Designing a minibinder against a RecJ OB domain-containing protein

The target, a RecJ OB domain-containing protein from unclassified Alphaproteobacteria (possibly a single domain of it): MADLELDVAVSAAGATLAFCEEIERAGPYGAGNAEPLLVVPDARVVFADPVGGNHVRLRLEGGDGERLDAIAFRSADMPLGQALLAARGKRIHAAGRLRADEWQGQKRVQLQLEDAASADV

The starting binder, 80 residues long: RRWSARDFLLIFGQRFGDDFTVRHNGRTYTRREVEEAPPDLFLGDVELIGDRDGVRDTWFFTFDADGLVVDARFERRPAR

This is the structural model for those sequences.
């Protein structure tokens, strides 16, 4: 199949735990029901750091001024991770899937990043 | 506009093939009618409705003025 996975543009403000939960309810995902791939466009990379066993953790600021945490697993030595580490202060179109994470009894949403492209000026 | 709700609905609706419809401001649109609509017609609250595997999925999206999703809800029920 020559087609790419579906990309759905969402604001950083819209990339919420509530949306993540609605996506989960629309499952199960698999053949014939692809999980949505979300794009947060024109997001500034506030920071990007290698963490743990070669992941890249980053924080995005959308055009709406809202912040969104993201992680690119096992990517620090891969082209995606290297591009993210080089993109601090720059704008990207960030593509990934929303995941709920729980830390100290609180749920948070995180964009599990799968792809990124430079947002040219 | 760089991003449009029309293009979002067409891209997201591909999961339903050619059979999705859109409801907006009391009117129902077929996929072709969505393709032919102005890019900025579908601002605010929009329903995307599709049938697959014996069920009917309805997504309730809210689009901002830039065509980005800022809220979404989902319902599933048996298709007739």
């Amino acid at each position: 199949m020559a087609d790419l996975e579906l990309d759905v543009a969402v604001s950083a403000a819209g990339a919420t735990l509530a949306f993540c939960e609605e996506i989960e309810r629309a499952g199960p995902y698999g053949a014939g029901n692809a999980e949505p791939l979300l794009v947060v466009p024109d997001a500034r990379v506030v920071f990007a750091d290698p963490v743990g066993g070669n992941h890249v953790r980053l924080r995005l600021e959308g055009g709406d001024g809202e912040r969104l945490d993201a992680i690119a697993f096992r990517s620090a030595d891969m082209p995606l991770g290297q591009a993210l580490l080089a993109a601090r202060g720059k704008r990207i179109h960030a593509a990934g899937r929303l995941r709920a994470d729980e830390w100290q009894g609180q749920k948070r949403v995180q964009l599990q990043l799968e792809d990124a492209a430079s947002a040219d000026v | 506009r760089r991003w449009s709700a029309r293009d979002f609905l067409l891209i997201f609706g591909q999961r339903f093939g050619d059979d999705f419809t859109v409801r907006h401001n009391g009117r129902t649109y077929t996929r072709r009618e969505v393709e032919e609509a102005p890019p900025d017609l579908f601002l605010g609250d929009v329903e995307l409705i599709g049938d697959r595997d014996g069920v009917r999925d309805t997504w309730f999206f809210t689009f901002d003025a830039d065509g980005l999703v800022v809220d979404a809800r989902f319902e599933r029920r048996p298709a007739r």

The site comprised a target strand from Leu6 to Val10, nearby strand residues Val39 and Pro41, a helix bearing Phe19, Glu22, Ile23, Arg25 and Ala26, and adjoining loops. The binder's fifth strand paired with the target strand and ran on past that helix, while its first helix faced target Leu6, Val8 and Pro36.

Every structure and effect on binding here was computed, so each is a presumably sensible estimate and none is a measurement. Each mutant was made from, and compared with, the best binder so far, called the template. Replacements always refer to binder residues.

1. Trp3→Phe was predicted to be neutral and was not kept. In this binder loop, the smaller ring lay against target Ala9, Val39 and Pro41 as the indole had, although binder Ile11 lost contact with target Leu6. One ring apparently sufficed for this nonpolar patch.

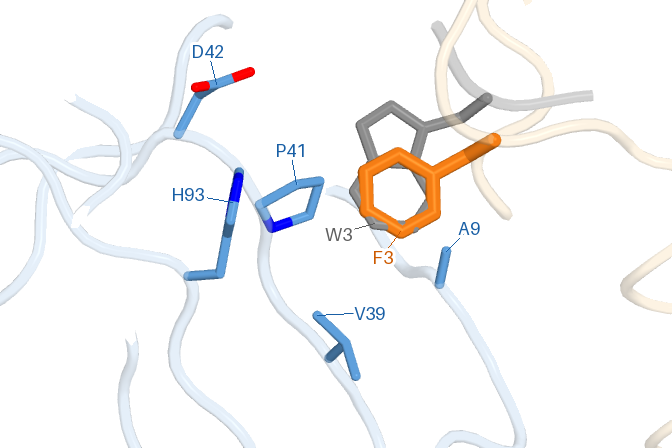
Trp3→Phe, with the old side chain gray, the new one orange, and target residues including Ala9, Val39 and Pro41 blue. In every panel, a dashed line is a polar contact in that particular model; the text goes by what most predictions agree on, which may be fewer bonds.

2. Trp3→Val + Arg15→Tyr scored far below the template, and the mutant could not be placed reliably on the target. Valine offered much less surface than tryptophan, and tyrosine removed the first-helix arginine that had hydrogen-bonded to the backbone of target Ala34. Either could have been responsible.

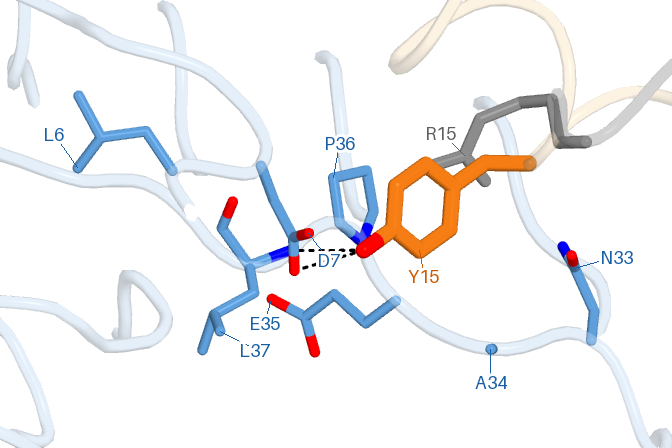
Arg15→Tyr beside target Asn33, Ala34 and Pro36.

3. Val69→Ile + Val70→His, both in the fifth strand, was disfavored by the calculation. Isoleucine kept the backbone pairing with target Ala9 and Ser11 and also reached target Phe19, while histidine only grazed the surface. Binder Phe8 and Phe12 lost contact with target Ala9 and Val8, respectively, so the added bulk may have unsettled the first helix.

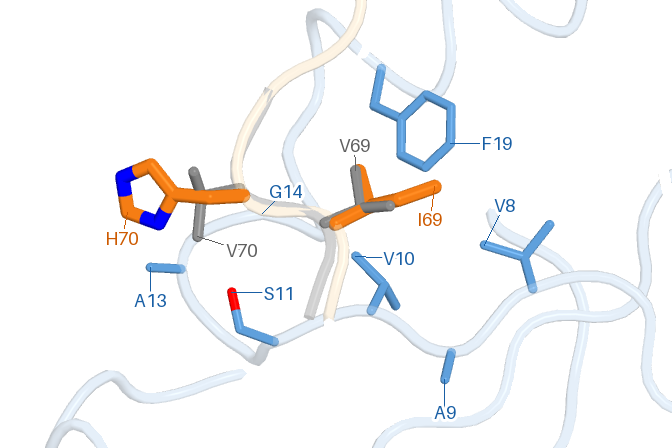
Val69→Ile + Val70→His near target Ala9, Val10, Ser11 and Phe19.

4. Phe8→Ile + Trp59→Asn was predicted to be strongly deleterious. No trustworthy complex emerged. Binder Phe8, in the first helix, had covered target Val8 and Ala9, and binder Trp59, in the fourth strand, had spanned target Phe19, Glu22, Ile23 and Ala26. Losing both aromatic groups plausibly reduced burial in two places.

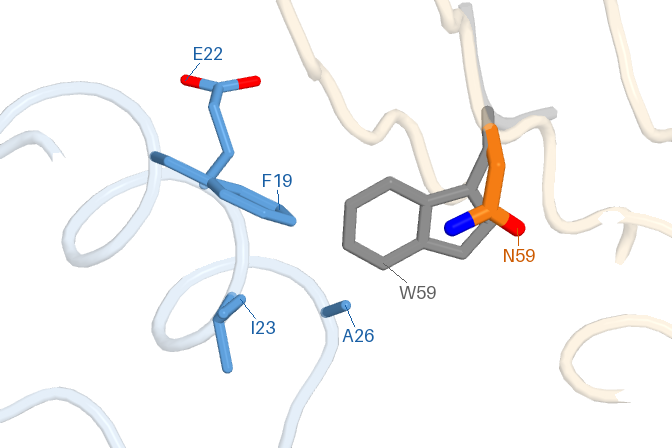
Trp59→Asn, overlaid on the template's pose, with target Phe19, Glu22, Ile23 and Ala26.

5. Phe8→Ile + Phe12→Ala scored far below the template and left the binding geometry uncertain. These rings, one helical turn apart, had together covered target Val8, Ala9 and Pro36. The smaller side chains probably could not fill that space, though their separate effects were unknown.

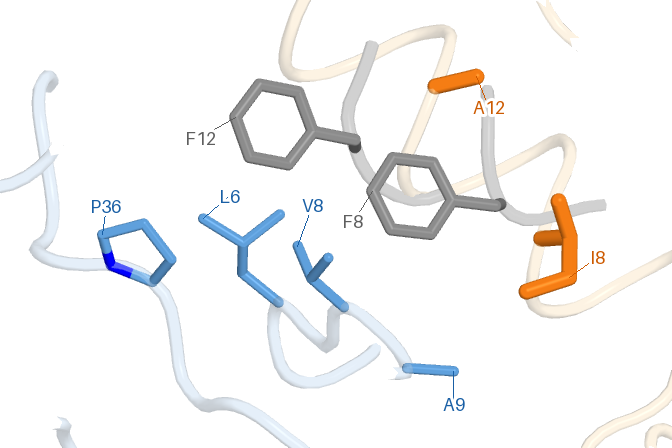
Phe8→Ile + Phe12→Ala opposite target Val8, Ala9 and Pro36.

6. Trp3→Phe + Ile11→Ser was favored by the calculation and became the template. Binder Phe3 preserved the loop's contacts, while position 11, in the first helix, traded packing against target Leu6 for a hydrogen bond to its backbone. Since Trp3→Phe alone had been neutral, the gain likely came from the serine or its combination with Phe3.

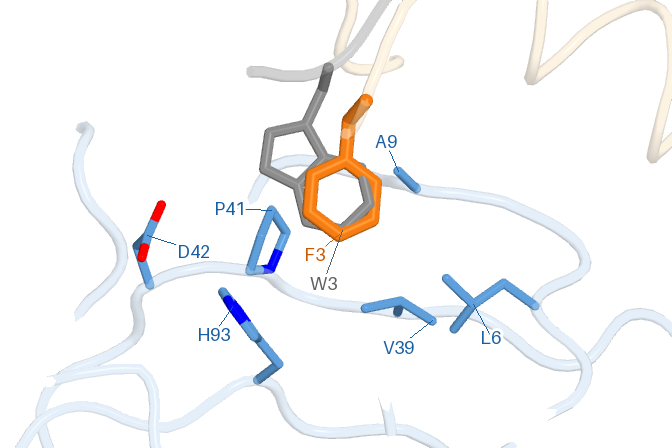
Trp3→Phe among target Leu6, Ala9, Val39 and Pro41.

7. Phe74→Tyr scored below the template. This fifth-strand residue kept its backbone hydrogen bonds to target Glu22 and Arg25, but stopped packing against Glu22. The added hydroxyl may have altered how the ring lay on the target helix.

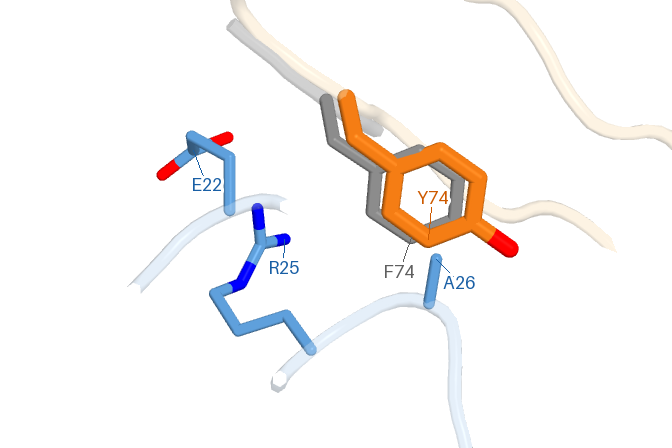
Phe74→Tyr against target Glu22, Arg25 and Ala26.

8. Val69→Ala was predicted to be beneficial and was carried forward. Alanine retained the strand pairing with target Ala9 and Ser11 and the contact with target Val10, though an additional hydrogen bond to target Ser11 disappeared. Binder Phe3 newly reached target His93. Strand pairing uses main-chain atoms, so a smaller side chain could preserve it and perhaps let the binder settle better.

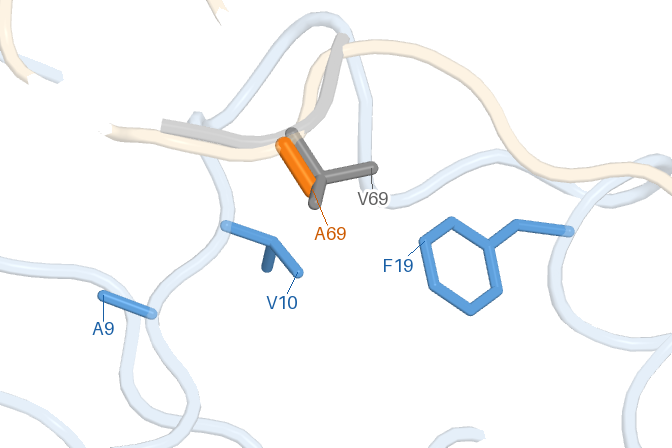
Val69→Ala beside target Ala9, Val10 and Phe19.

9. Phe74→Ile + Arg76→Tyr was strongly disfavored, and no dependable arrangement was found. Binder Arg76, further along the fifth strand, had hydrogen-bonded to the backbone of target Ala26 and Gly27. Exposed carbonyls at a helix end suit arginine's charge and multiple donors, which tyrosine presumably could not match, but Phe74 was also missing.

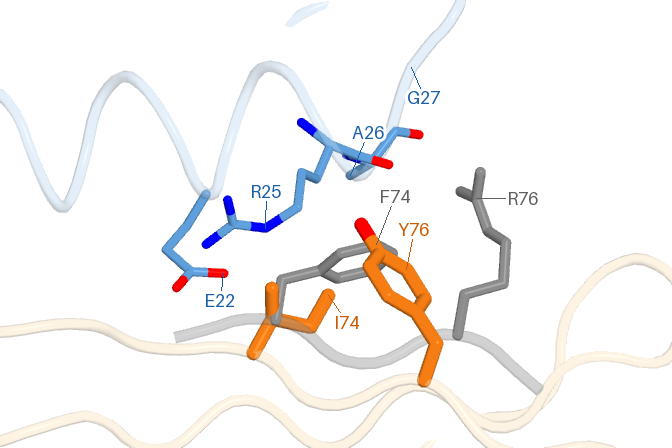
Phe74→Ile + Arg76→Tyr with target Glu22, Arg25, Ala26 and Gly27.

10. Phe12→Met + Phe74→Trp scored far below the template. Methionine added contact with target Val8, and tryptophan added a hydrogen bond to the backbone of target Glu22. However, binder Arg76 lost its hold on target Ala26 and Gly27, possibly displaced by the larger neighboring ring.

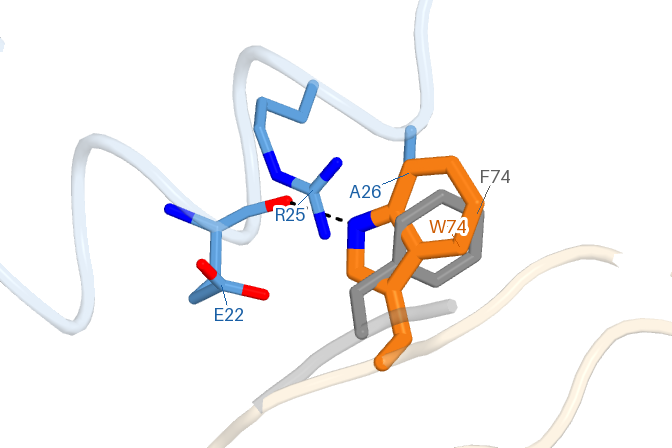
Phe74→Trp beside target Glu22, Arg25 and Ala26.

11. Asp64→Glu + Phe74→Ile was predicted to be deleterious. Position 64, in the fourth strand, lost its faint contact with target Ser11, while isoleucine kept phenylalanine's partners. Binder Arg73 gained contact with target Glu22, and binder Ala69 lost its packing against target Val10. These mixed changes offered no clear explanation.

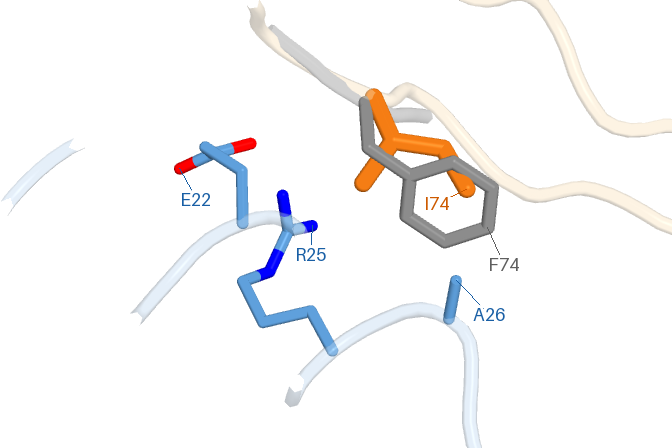
Phe74→Ile facing target Glu22, Arg25 and Ala26.

12. Phe3→Leu was heavily disfavored by the calculation. The ring had touched target Leu6, Ala9, Val39, Pro41 and His93, of which leucine reached only Ala9. Hydrophobicity alone seemed insufficient, and the patch apparently needed a broad face like that of phenylalanine or tryptophan.

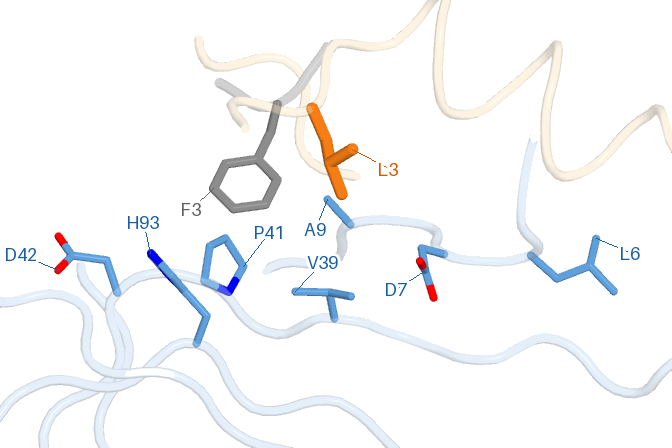
Phe3→Leu among target Leu6, Ala9, Val39, Pro41 and His93.

13. Arg15→Leu + Trp59→Lys scored far below the template. Leucine rested on target Pro36, giving up arginine's hydrogen bonds to target Asn33 and Ala34. Lysine formed a salt bridge with target Glu22 but abandoned target Ile23 and Ala26. The binder shifted, moving its Phe12 from target Pro36 onto the target helix. The new charge pair evidently did not compensate.

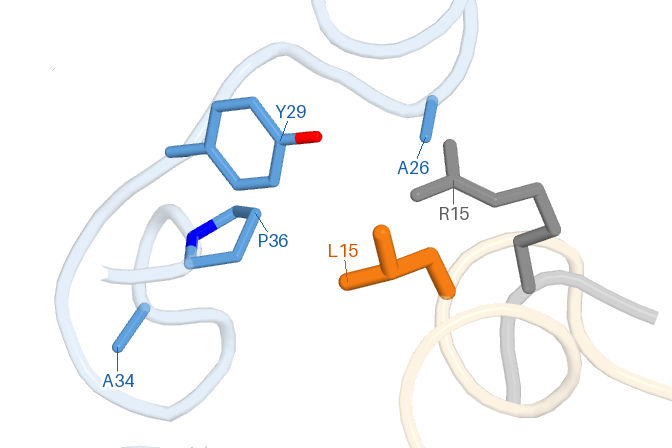
Arg15→Leu, with the old binder overlaid on the new pose, near target Tyr29, Ala34 and Pro36.

14. Arg15→Ile was predicted to be strongly deleterious. Isoleucine merely brushed target Asn33, and its side chain could not hydrogen-bond to that loop. Binder Trp59 gained contact with target Phe19, but binder Ala69 and Arg76 lost packing against target Val10 and Ala26, respectively. Position 15 appeared to need a long polar donor.

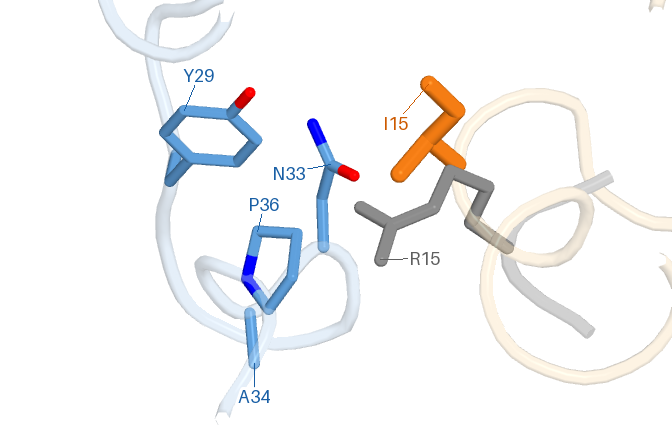
Arg15→Ile near target Tyr29, Asn33, Ala34 and Pro36.

15. Arg76→Leu scored far below the template, with no credible placement on the target. Leucine's side chain could not donate hydrogen bonds to the backbone of target Ala26 and Gly27. This single replacement supported the idea that losing the arginine's contacts had also hurt mutants 9 and 10.

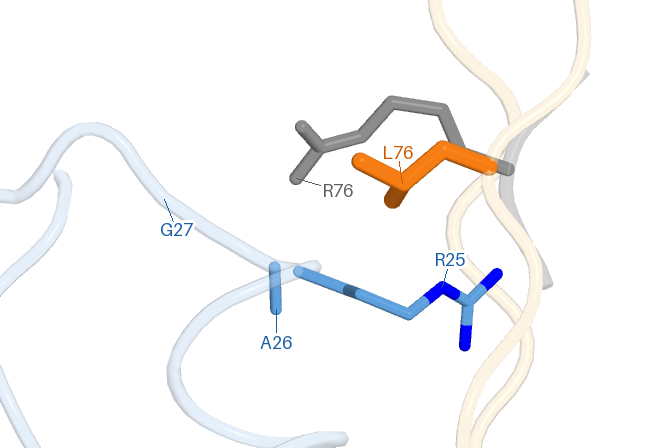
Arg76→Leu, overlaid on the template's pose, with target Arg25, Ala26 and Gly27.

16. Phe3→Arg + Ser11→Ile was strongly disfavored. Arginine left the nonpolar patch for a salt bridge with target Asp7, and isoleucine touched target Val8 as well as Asp7. Uncovering the patch was probably costly, as in mutant 12, although undoing the serine may have contributed.

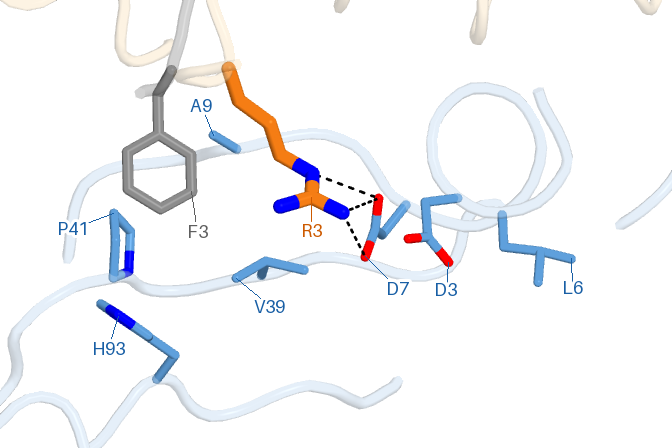
Phe3→Arg with target Asp7, Ala9, Val39 and Pro41.

17. Phe12→Ile + Phe74→Trp was predicted to be highly deleterious. Binder Phe12 had rested on target Pro36 and binder Phe74 on the target helix, but the new complex was too uncertain to interpret. Both mutants carrying Trp74 fared badly, yet both also lacked Phe12, so the cause remained open.

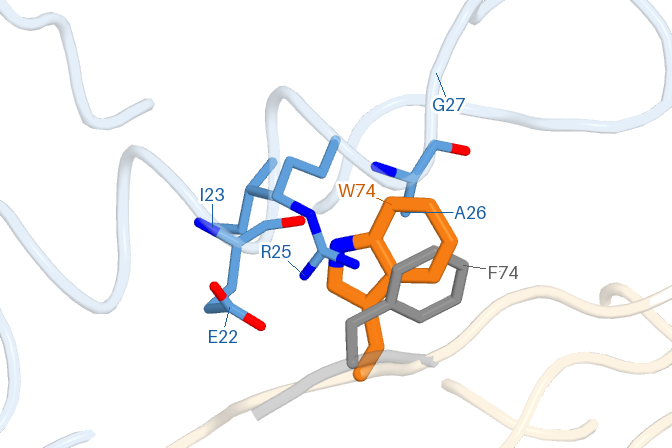
Phe74→Trp, overlaid on the template's pose, with target Glu22, Arg25 and Ala26.

18. Asp57→Glu + Asp64→Asn scored above the template and was kept. In the fourth strand, position 57 still made no lasting target contact, and position 64 still only skimmed target Ser11. Binder Ser11 and Arg76 gained hydrogen bonds to the backbone of target Asp7 and Arg25, respectively. Binder Arg15 and Arg76 lost theirs to target Ala34 and Ala26, and binder Trp59 left target Glu22. Removing a negative charge near an acidic target might have helped, but the contacts did not explain the gain.

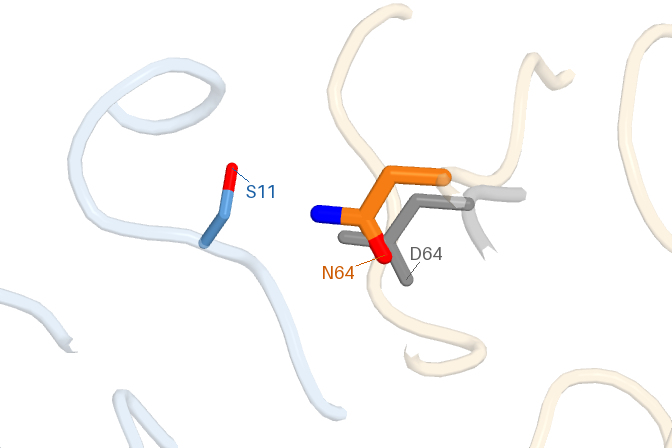
Asp64→Asn near target Ser11.

The best design was mutant 18, which carried Trp3→Phe + Ile11→Ser + Asp57→Glu + Asp64→Asn + Val69→Ala. It scored far above the starting binder, and its interface was predicted with confidence.

Its sequence: RRFSARDFLLSFGQRFGDDFTVRHNGRTYTRREVEEAPPDLFLGDVELIGDRDGVRETWFFTFNADGLAVDARFERRPAR

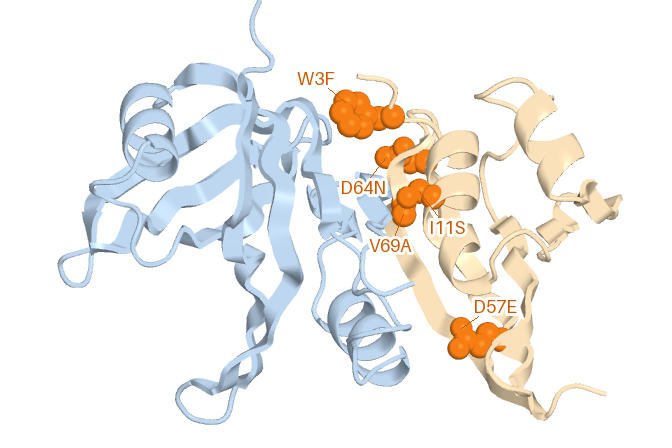
The final complex, with the target pale blue, the binder pale orange and side chains that differ from the start as orange spheres.

The predictions favored a binder that paired its fifth strand with target Ala9 and Ser11 through a small residue at position 69, and covered target Ala9, Val39 and Pro41 with an aromatic ring at position 3. They also favored arginine at binder positions 15 and 76, hydrogen-bonding to the target's Asn33 loop and helix end, along with serine at 11 and the Glu57 and Asn64 pair. Phenylalanine was preferred to tyrosine at 74. Binder Phe8, Phe12 and Trp59 supplied nonpolar packing that seemed worth keeping, although none was replaced alone. The changes to avoid, by these predictions, were aliphatic replacements of either arginine or of Phe3 and, less certainly, extra bulk at positions 69 and 74 or trading aromatic packing for a salt bridge.